Sequence changes in a minibinder against an SH3b domain-containing protein

The target is an SH3b domain-containing protein from Streptomyces.

Target sequence: MTAGAVGAAEPDGIDIAEAGGTDIAEMDVEAAAARSYPVVADVNVRSGPGTSYAKVGRVQAGTRVSISCQRPGETVTGPTGTSKIWDKIGSGRYVSDTYVRTGSNGYVAPRC

Starting binder sequence: QPSKKAFKIFKKIKKLQKKLGKKARKNPDEYINKILKEFRKYRKEGLTLEEVREMKEYYEEYSDDDSEQWLAALAELILKEQ

The predicted pose of the binder on its target:
């Protein structure tokens, strides 16, 4: 007899309540922190959205990054496939979205 | 310096990486497994671990291409299997 599959529901997107109060401010901070995603292989951090931009750092596999915005740039083929999407993870810090497990093939953050 | 044989093999793996990457979005684990299967085939056919290490280091040191960075990461996975 095969044991039943244990399925994990995909987490939904983060809902932002608009009701007033101090709890809303804390929810906004928690929702922003929940937009962190793991990097799935070691990746160069670039000063802009492409390989032609200077390498300004490196992120190790398993590290979670917060995506402040996303924009198109150089097409990269990485661990999750081919994409032109680049993730801004800090001031002057960009990584190809193909290295970040966002659970989506599209944009999950505002466009830059 | 990596051998001509190693460069030719990694060029073939890079070509497969790009071909499969165009369709990987729905099945990224399948995409990765197909590339690793091809990589392991070349290992059985005589690509040595020393050659794999030399190619990884070459891409890490000399490449400005983030797709080649992923190829170096694949090489590292093969090295860690041993």
């Amino acid at each position: 007899m095969t044991a039943g599959a244990v399925g994990a529901a995909e987490p939904d997107g983060i809902d932002i309540a608009e009701a007033g109060g101090t709890d809303i401010a804390e929810m906004d901070v928690e929702a922003a922190a929940a937009r962190s995603y793991p990097v799935v292989a070691d990746v160069n951090v670039r000063s802009g959205p492409g390989t032609s931009y200077a390498k300004v750092g490196r992120v190790q596999a398993g590290t979670r990054v917060s995506i402040s915005c996303q924009r198109p740039g150089e097409t990269v083929t990485g661990p999750t496939g081919t994409s032109k999407i680049w993730d801004k993870i800090g001031s002057g810090r960009y990584v190809s979205d193909t290295y970040v497990r966002t659970g989506s093939n599209g944009y999950v953050a505002p466009r830059c | 310096q990596p051998s001509k044989k190693a460069f030719k093999i990694f060029k073939k793996i890079k070509k497969l990486q790009k071909k499969l990457g165009k369709k990987a979005r729905k099945n990224p684990d399948e995409y990765i497994n197909k590339i690793l299967k091809e990589f392991r085939k070349y290992r059985k056919e005589g690509l040595t671990l020393e050659e794999v290490r030399e190619m990884k280091e070459y891409y890490e040191e000399y490449s400005d291409d983030d797709s080649e960075q992923w190829l170096a990461a694949l090489a590292e996975l093969i090295l860690k299997e041993q």

All structures and effects on binding described here are computed predictions, and none has been measured.

The first mutant changes Q to L at position 17, in binder helix 1, and is predicted to bind about as tightly as the starting design. Leucine rests against target T77 as glutamine does, which suggests that this contact does not need the amide. The starting design remains the reference, the best design so far, on which each mutant is built and against which it is judged.

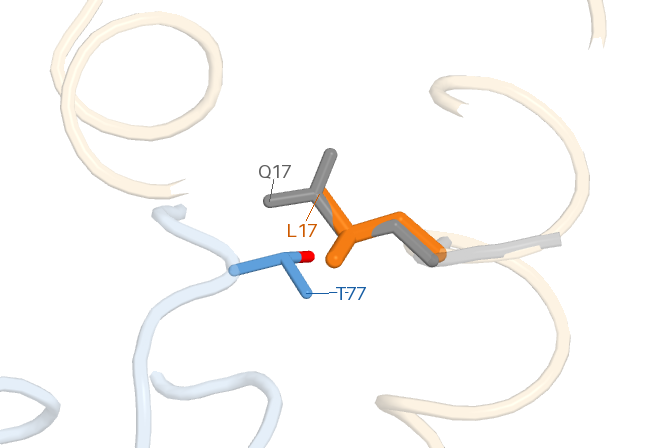
Q to L at binder position 17 beside target T77, with the old side chain gray, the new one orange and the target blue. Throughout, dashed lines are the polar contacts of just the one model drawn; the text follows the consensus of the predictions, so the two can differ.

Changing G to S at position 21, also in helix 1, is predicted to weaken binding. The glycine backbone hydrogen bonds to both the backbone and the side chain of target T82. Serine touches target G81 and bonds to T82 through its hydroxyl, but the backbone bonds are lost, probably because a side chain hinders such a close approach. Glycine stays.

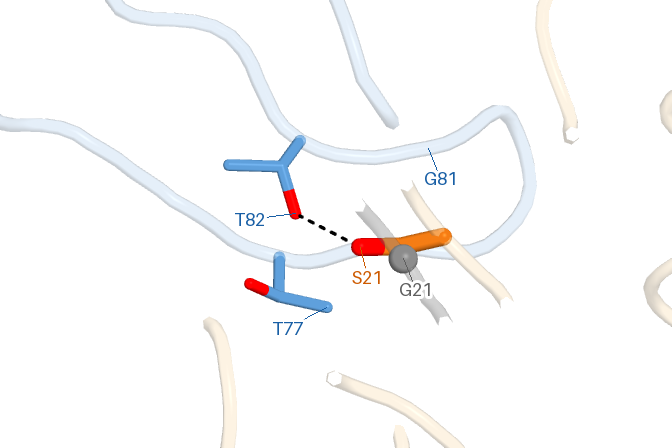
G to S at binder position 21, with target T77, G81 and T82.

A mutant with G to A at position 21 underperforms the reference in silico. Alanine meets target G81 but makes neither backbone bond to T82, and binder Q17 and D64 lose their contacts with target T77 and R46, respectively. Even a methyl group appears to be too much here, and the change is dropped.

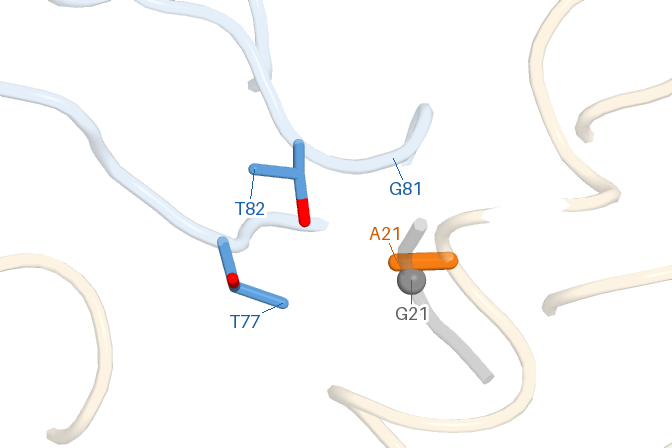
G to A at binder position 21, with target T77, G81 and T82.

In helix 4, Q to N at position 69 leaves predicted binding about the same. The shorter amide keeps the hydrogen bond to target R58 and adds bonds to target Y99 and the D42 backbone. Among other shifts, the backbone of binder D64 loses its bond to target R46, so gains and losses may cancel. The reference stands.

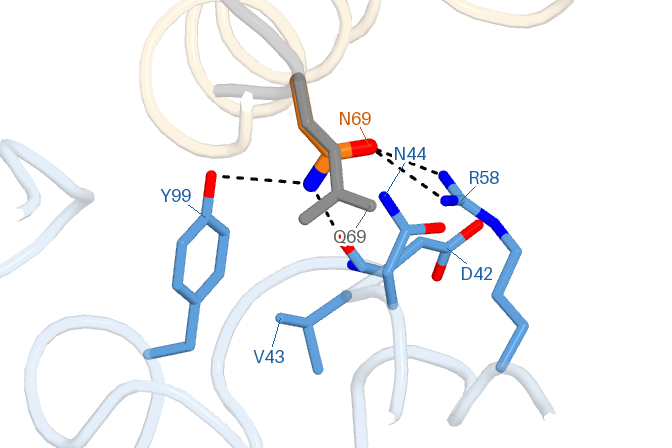
Q to N at binder position 69, with target D42, N44, R58 and Y99.

With Q to H at position 17, the binder is predicted to bind more weakly. Glutamine lies against target T77, whereas the mutant cannot be placed reliably, so its contacts offer no explanation. A rigid ring may suit this spot less well than a flexible chain. Glutamine is retained.

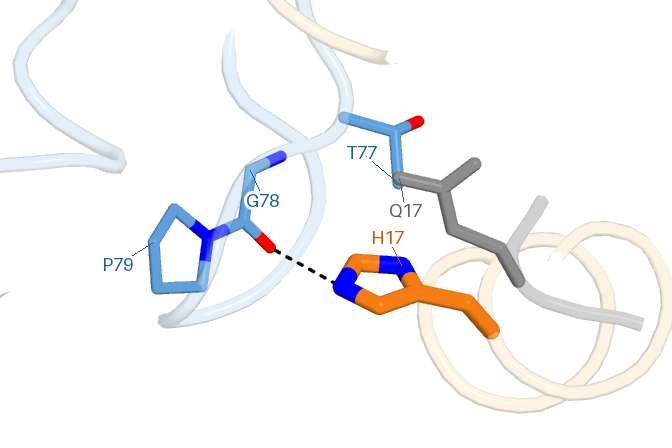
Q to H at binder position 17, with target T77, G78 and P79.

Changing D to N at position 64, in the loop before helix 4, is predicted to strengthen binding. Aspartate bonds to target R46 only through its backbone. Asparagine keeps that bond and adds side-chain hydrogen bonds to R46 and to the backbone of target T51, plausibly because an amide can donate hydrogen bonds as well as accept them. Elsewhere, binder R25 gains contacts with target T80 and G81, while some bonds disappear, including that from binder Q69 to target R58. This mutant becomes the reference.

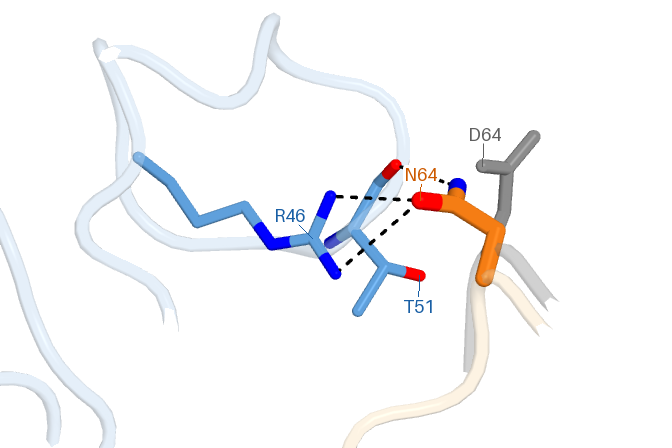
D to N at binder position 64, with target R46 and T51.

The change of W to Y at position 70, in helix 4, underperforms the new reference in silico. Tyrosine still covers target A41, G78 and P79 and keeps the backbone bond to target Y99, but it lacks tryptophan's hydrogen bond to the G78 backbone. The indole seems to offer a well-placed donor in addition to a broad surface, and it is kept.

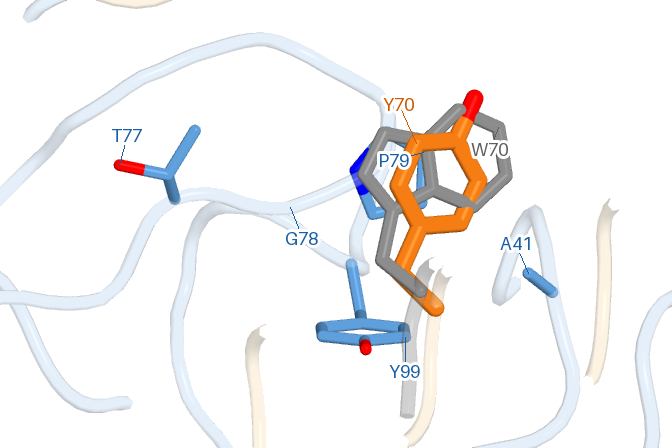
W to Y at binder position 70, with target A41, G78, P79 and Y99.

In helix 2, D to Y at position 29 has little effect on predicted binding. Aspartate forms a salt bridge with target R101, and tyrosine finds no lasting partner. The bridge therefore appears dispensable, though the change is not adopted.

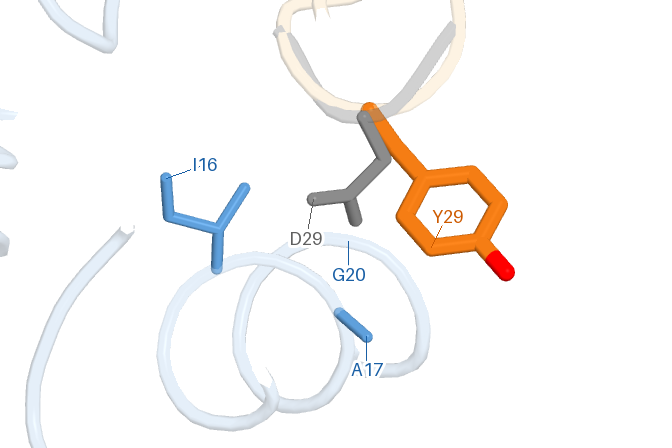
D to Y at binder position 29, with the old binder laid onto the new pose and target I16, A17 and G20 drawn.

A mutant with R to E at position 25, in the loop after helix 1, performs on a par with the reference in silico. Arginine forms a salt bridge with target D97, hydrogen bonds to T80 and S104 and lies against G81 and N105, whereas glutamate only grazes N105. New contacts from binder K18 and K22 to target T82 may compensate, or the arginine's network may contribute less than its extent suggests. Arginine stays.

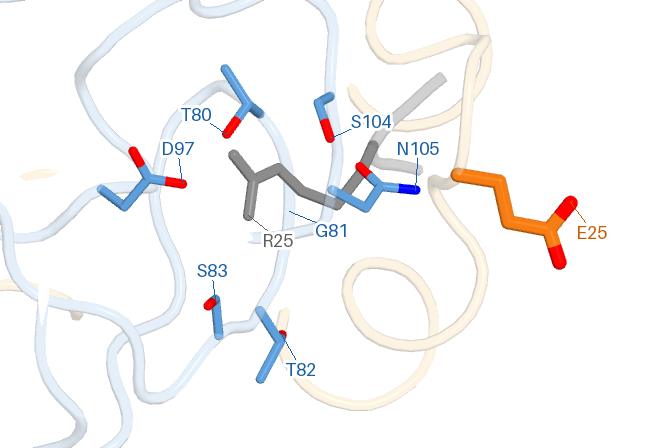
R to E at binder position 25, with target T80, G81, D97, S104 and N105.

Changing S to H at position 67, in helix 4, is predicted to weaken binding greatly. Serine sits against target T77 and hydrogen bonds to its backbone. No reliable arrangement of the complex emerges with histidine, so the cause is uncertain, but the ring may not fit where a small hydroxyl does. The change is discarded.

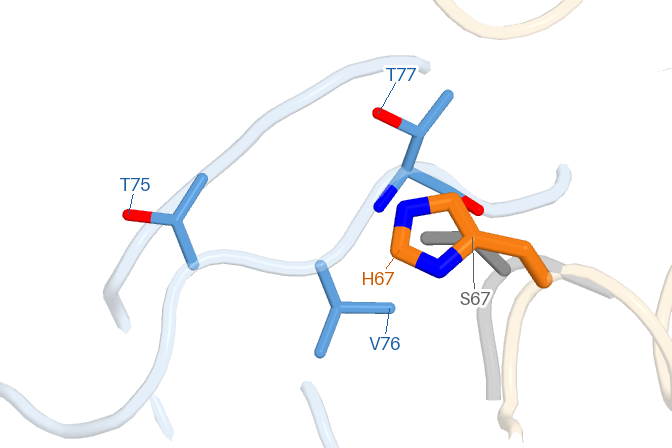
S to H at binder position 67, with target T75, V76 and T77.

A mutant combining E to K at position 61, in helix 3, with E to D at position 68, in helix 4, is predicted to bind more tightly. Neither position holds a steady contact with the target before or after. The shifts elsewhere do not explain the gain: binder D65 comes near the like charge of target E74, and binder Y31 loses its bond to the target G78 backbone. Neither change can be credited alone, and both pass into the reference.

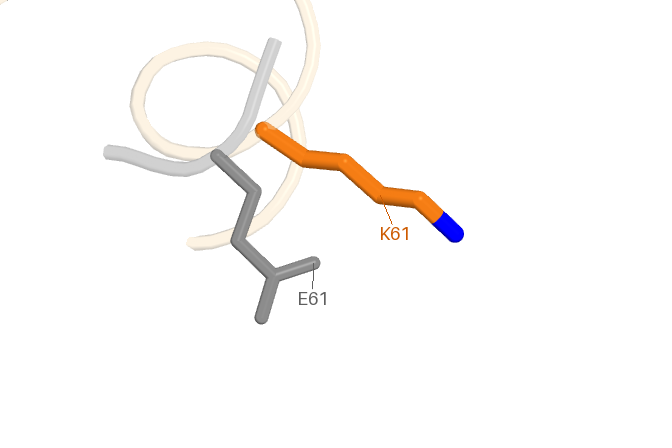
E to K at binder position 61, with no target residue close enough to be drawn.

With K to E at position 23, in helix 1, the binder is predicted to bind much more weakly. Neither residue engages the target persistently, and the small shifts elsewhere, such as binder R25 no longer lying against target T80, do not account for so large an effect. A negative charge near the helix's C-terminal end could destabilize it, but this is conjecture. Lysine is kept.

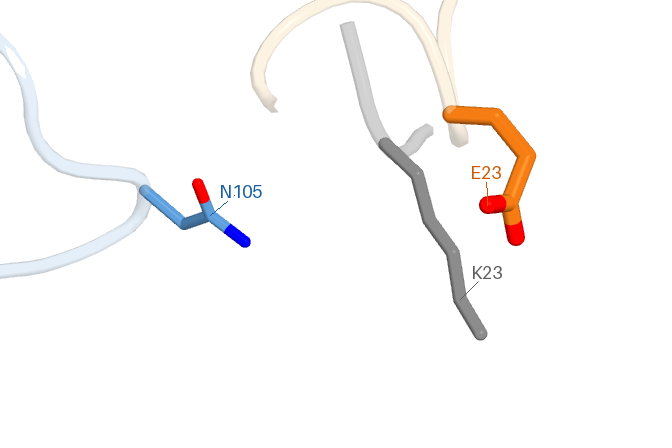
K to E at binder position 23, with target N105.

The change of Q to M at position 17 outperforms the reference in silico. Methionine keeps the contact with target T77, and binder Y31 and W70 both regain hydrogen bonds to the target G78 backbone, although the salt bridges to target D97 and R101 are lost. Given the earlier results with leucine and histidine, a long, unbranched, nonpolar chain may fit best against the threonine. M17 is carried forward into the reference.

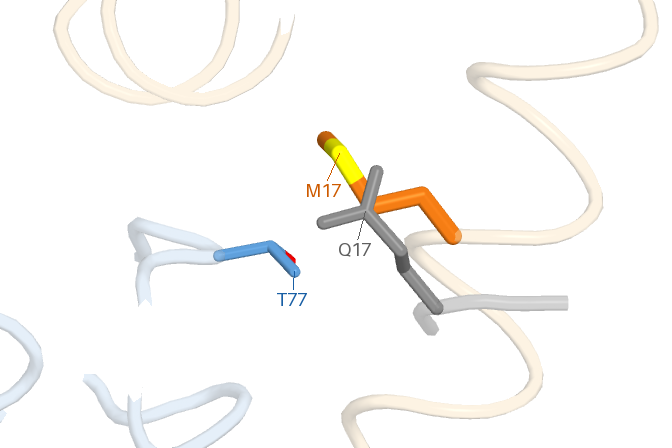
Q to M at binder position 17, with target T77.

Changing Q to Y at position 69 makes no clear difference to predicted binding. In this reference glutamine only brushes target N44, R58 and Y99, while tyrosine leans on target K55 and hydrogen bonds to it. As with asparagine, added contacts bring no benefit, suggesting a tolerant position. The reference is unchanged.

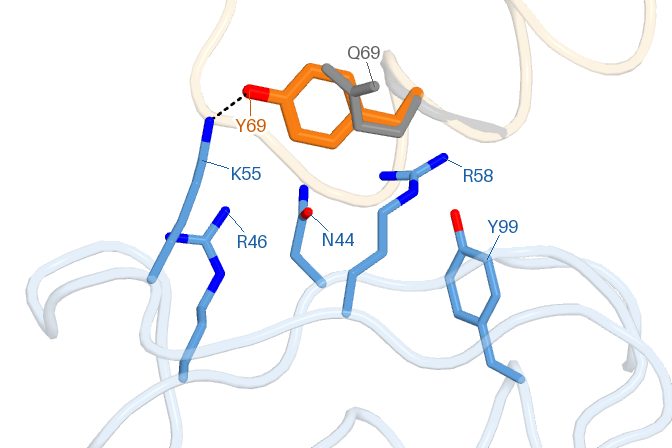
Q to Y at binder position 69, with target N44, K55, R58 and Y99.

In helix 2, Y to W at position 31 is predicted to weaken binding. Tyrosine lies over target P79 and G81 and hydrogen bonds to the G78 backbone. Tryptophan spreads further, onto T77 and G78, but that bond vanishes, as does the one from binder W70 to G78. The extra surface apparently does not repay these losses, and tyrosine stays.

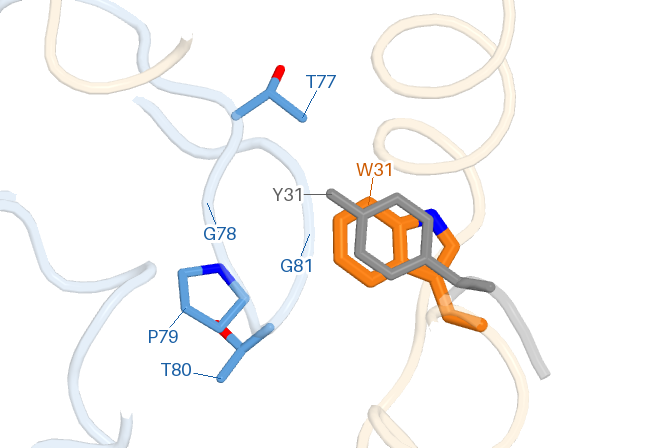
Y to W at binder position 31, with target T77 through G81.

A mutant with A to M at position 24, in the loop after helix 1, is predicted to bind about as tightly as the reference. Alanine skims target T80 and G81, and methionine settles on nothing in the target. New contacts from binder K22, K26 and Y31 seem to add little, and the change is not kept.

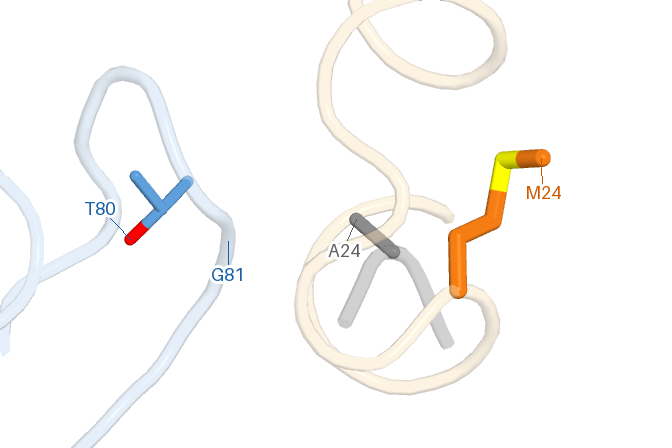
A to M at binder position 24, with target T80 and G81.

Changing R to T at position 25 is roughly neutral in silico. Arginine by now rests only on target N105, which threonine scarcely reaches, while binder K22 picks up a contact with target T82. Together with the glutamate result, this suggests that the position needs no particular charge. The reference stands.

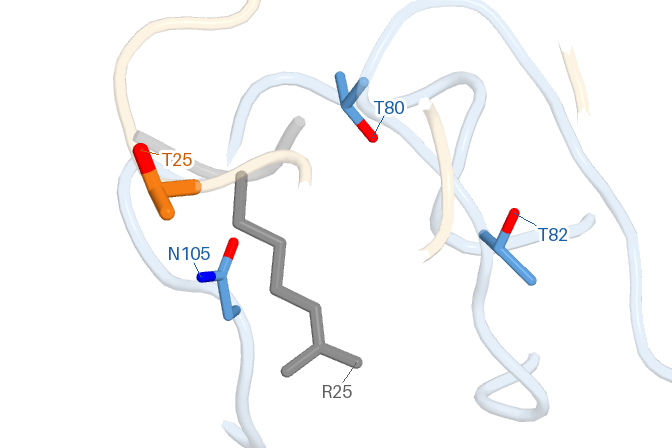
R to T at binder position 25, with target T80, T82 and N105.

In the loop before helix 4, D to E at position 65 leaves predicted binding essentially unchanged. Aspartate lies close to the like charge of target E74, whereas glutamate avoids it and lightly touches target T51. The repulsion may be minor, or its relief offset by looser packing of binder S67 against target T77. Aspartate is retained.

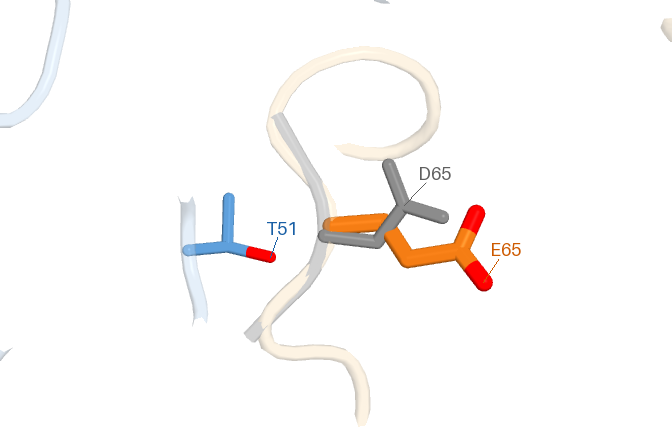
D to E at binder position 65, with target T51.

With N to Y at position 64, the binder underperforms the reference by a wide margin in silico. Asparagine's hydrogen bonds to target R46 and T51 all disappear, including the backbone bond that aspartate also makes, and tyrosine has only a glancing contact with T51. The bulky ring probably cannot be accommodated in this compact polar site. Asparagine stays.

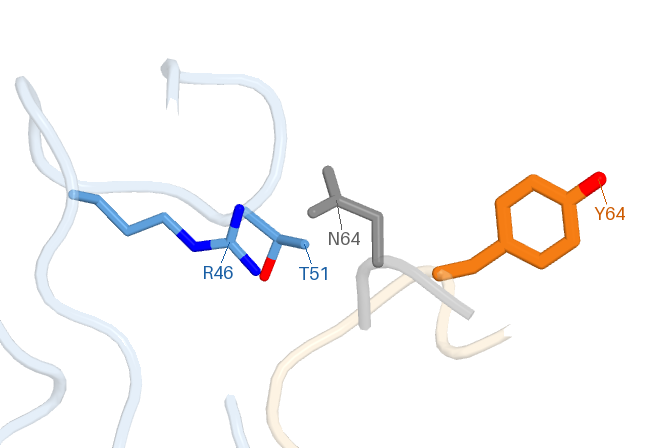
N to Y at binder position 64, with target R46 and T51.

The best design overall carries Q to M at position 17, E to K at position 61, D to N at position 64 and E to D at position 68. It is predicted to bind much more tightly than the starting design, and its interface is modelled with confidence.

Final binder sequence: QPSKKAFKIFKKIKKLMKKLGKKARKNPDEYINKILKEFRKYRKEGLTLEEVREMKEYYEKYSNDDSDQWLAALAELILKEQ

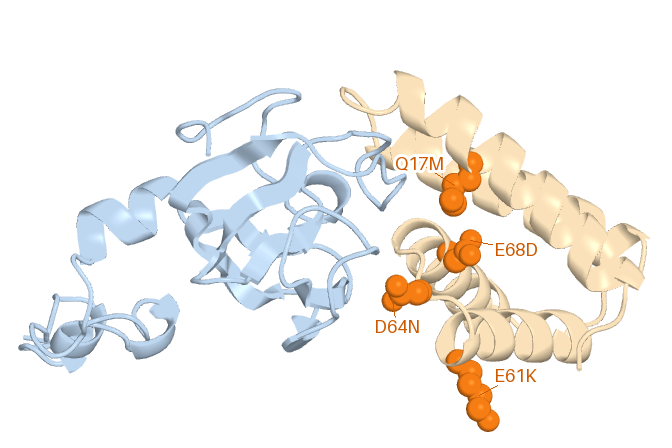
The whole final complex, with the target pale blue, the binder pale orange and the side chains that differ from the start as orange spheres.

The predictions favor a binder that follows the target loop from T77 to T82 closely and hydrogen bonds to its backbone. On the binder, this means a flexible, nonpolar methionine at 17 and a small serine at 67 against target T77, glycine at 21 for the backbone approach to target T82, and tyrosine at 31 and tryptophan at 70, which cover target P79 while bonding to G78. At the polar patch around target R46 and T51, they favor a compact amide at binder position 64. Binder D66 forms a salt bridge with R46 there and also contacts target N44, T51, V76 and Y99, although no mutant tests its importance.

The predictions disfavor a side chain at binder position 21, histidine at 17 or 67, tyrosine at 64, and exchanging tyrosine and tryptophan at 31 or 70. Away from direct contact, they favor binder K61 and D68 as a pair and strongly disfavor glutamate at 23, for reasons the contacts do not reveal. Binder positions 24, 25, 29, 65 and 69 tolerate the changes tried, and contacts gained or lost there do little to predicted binding.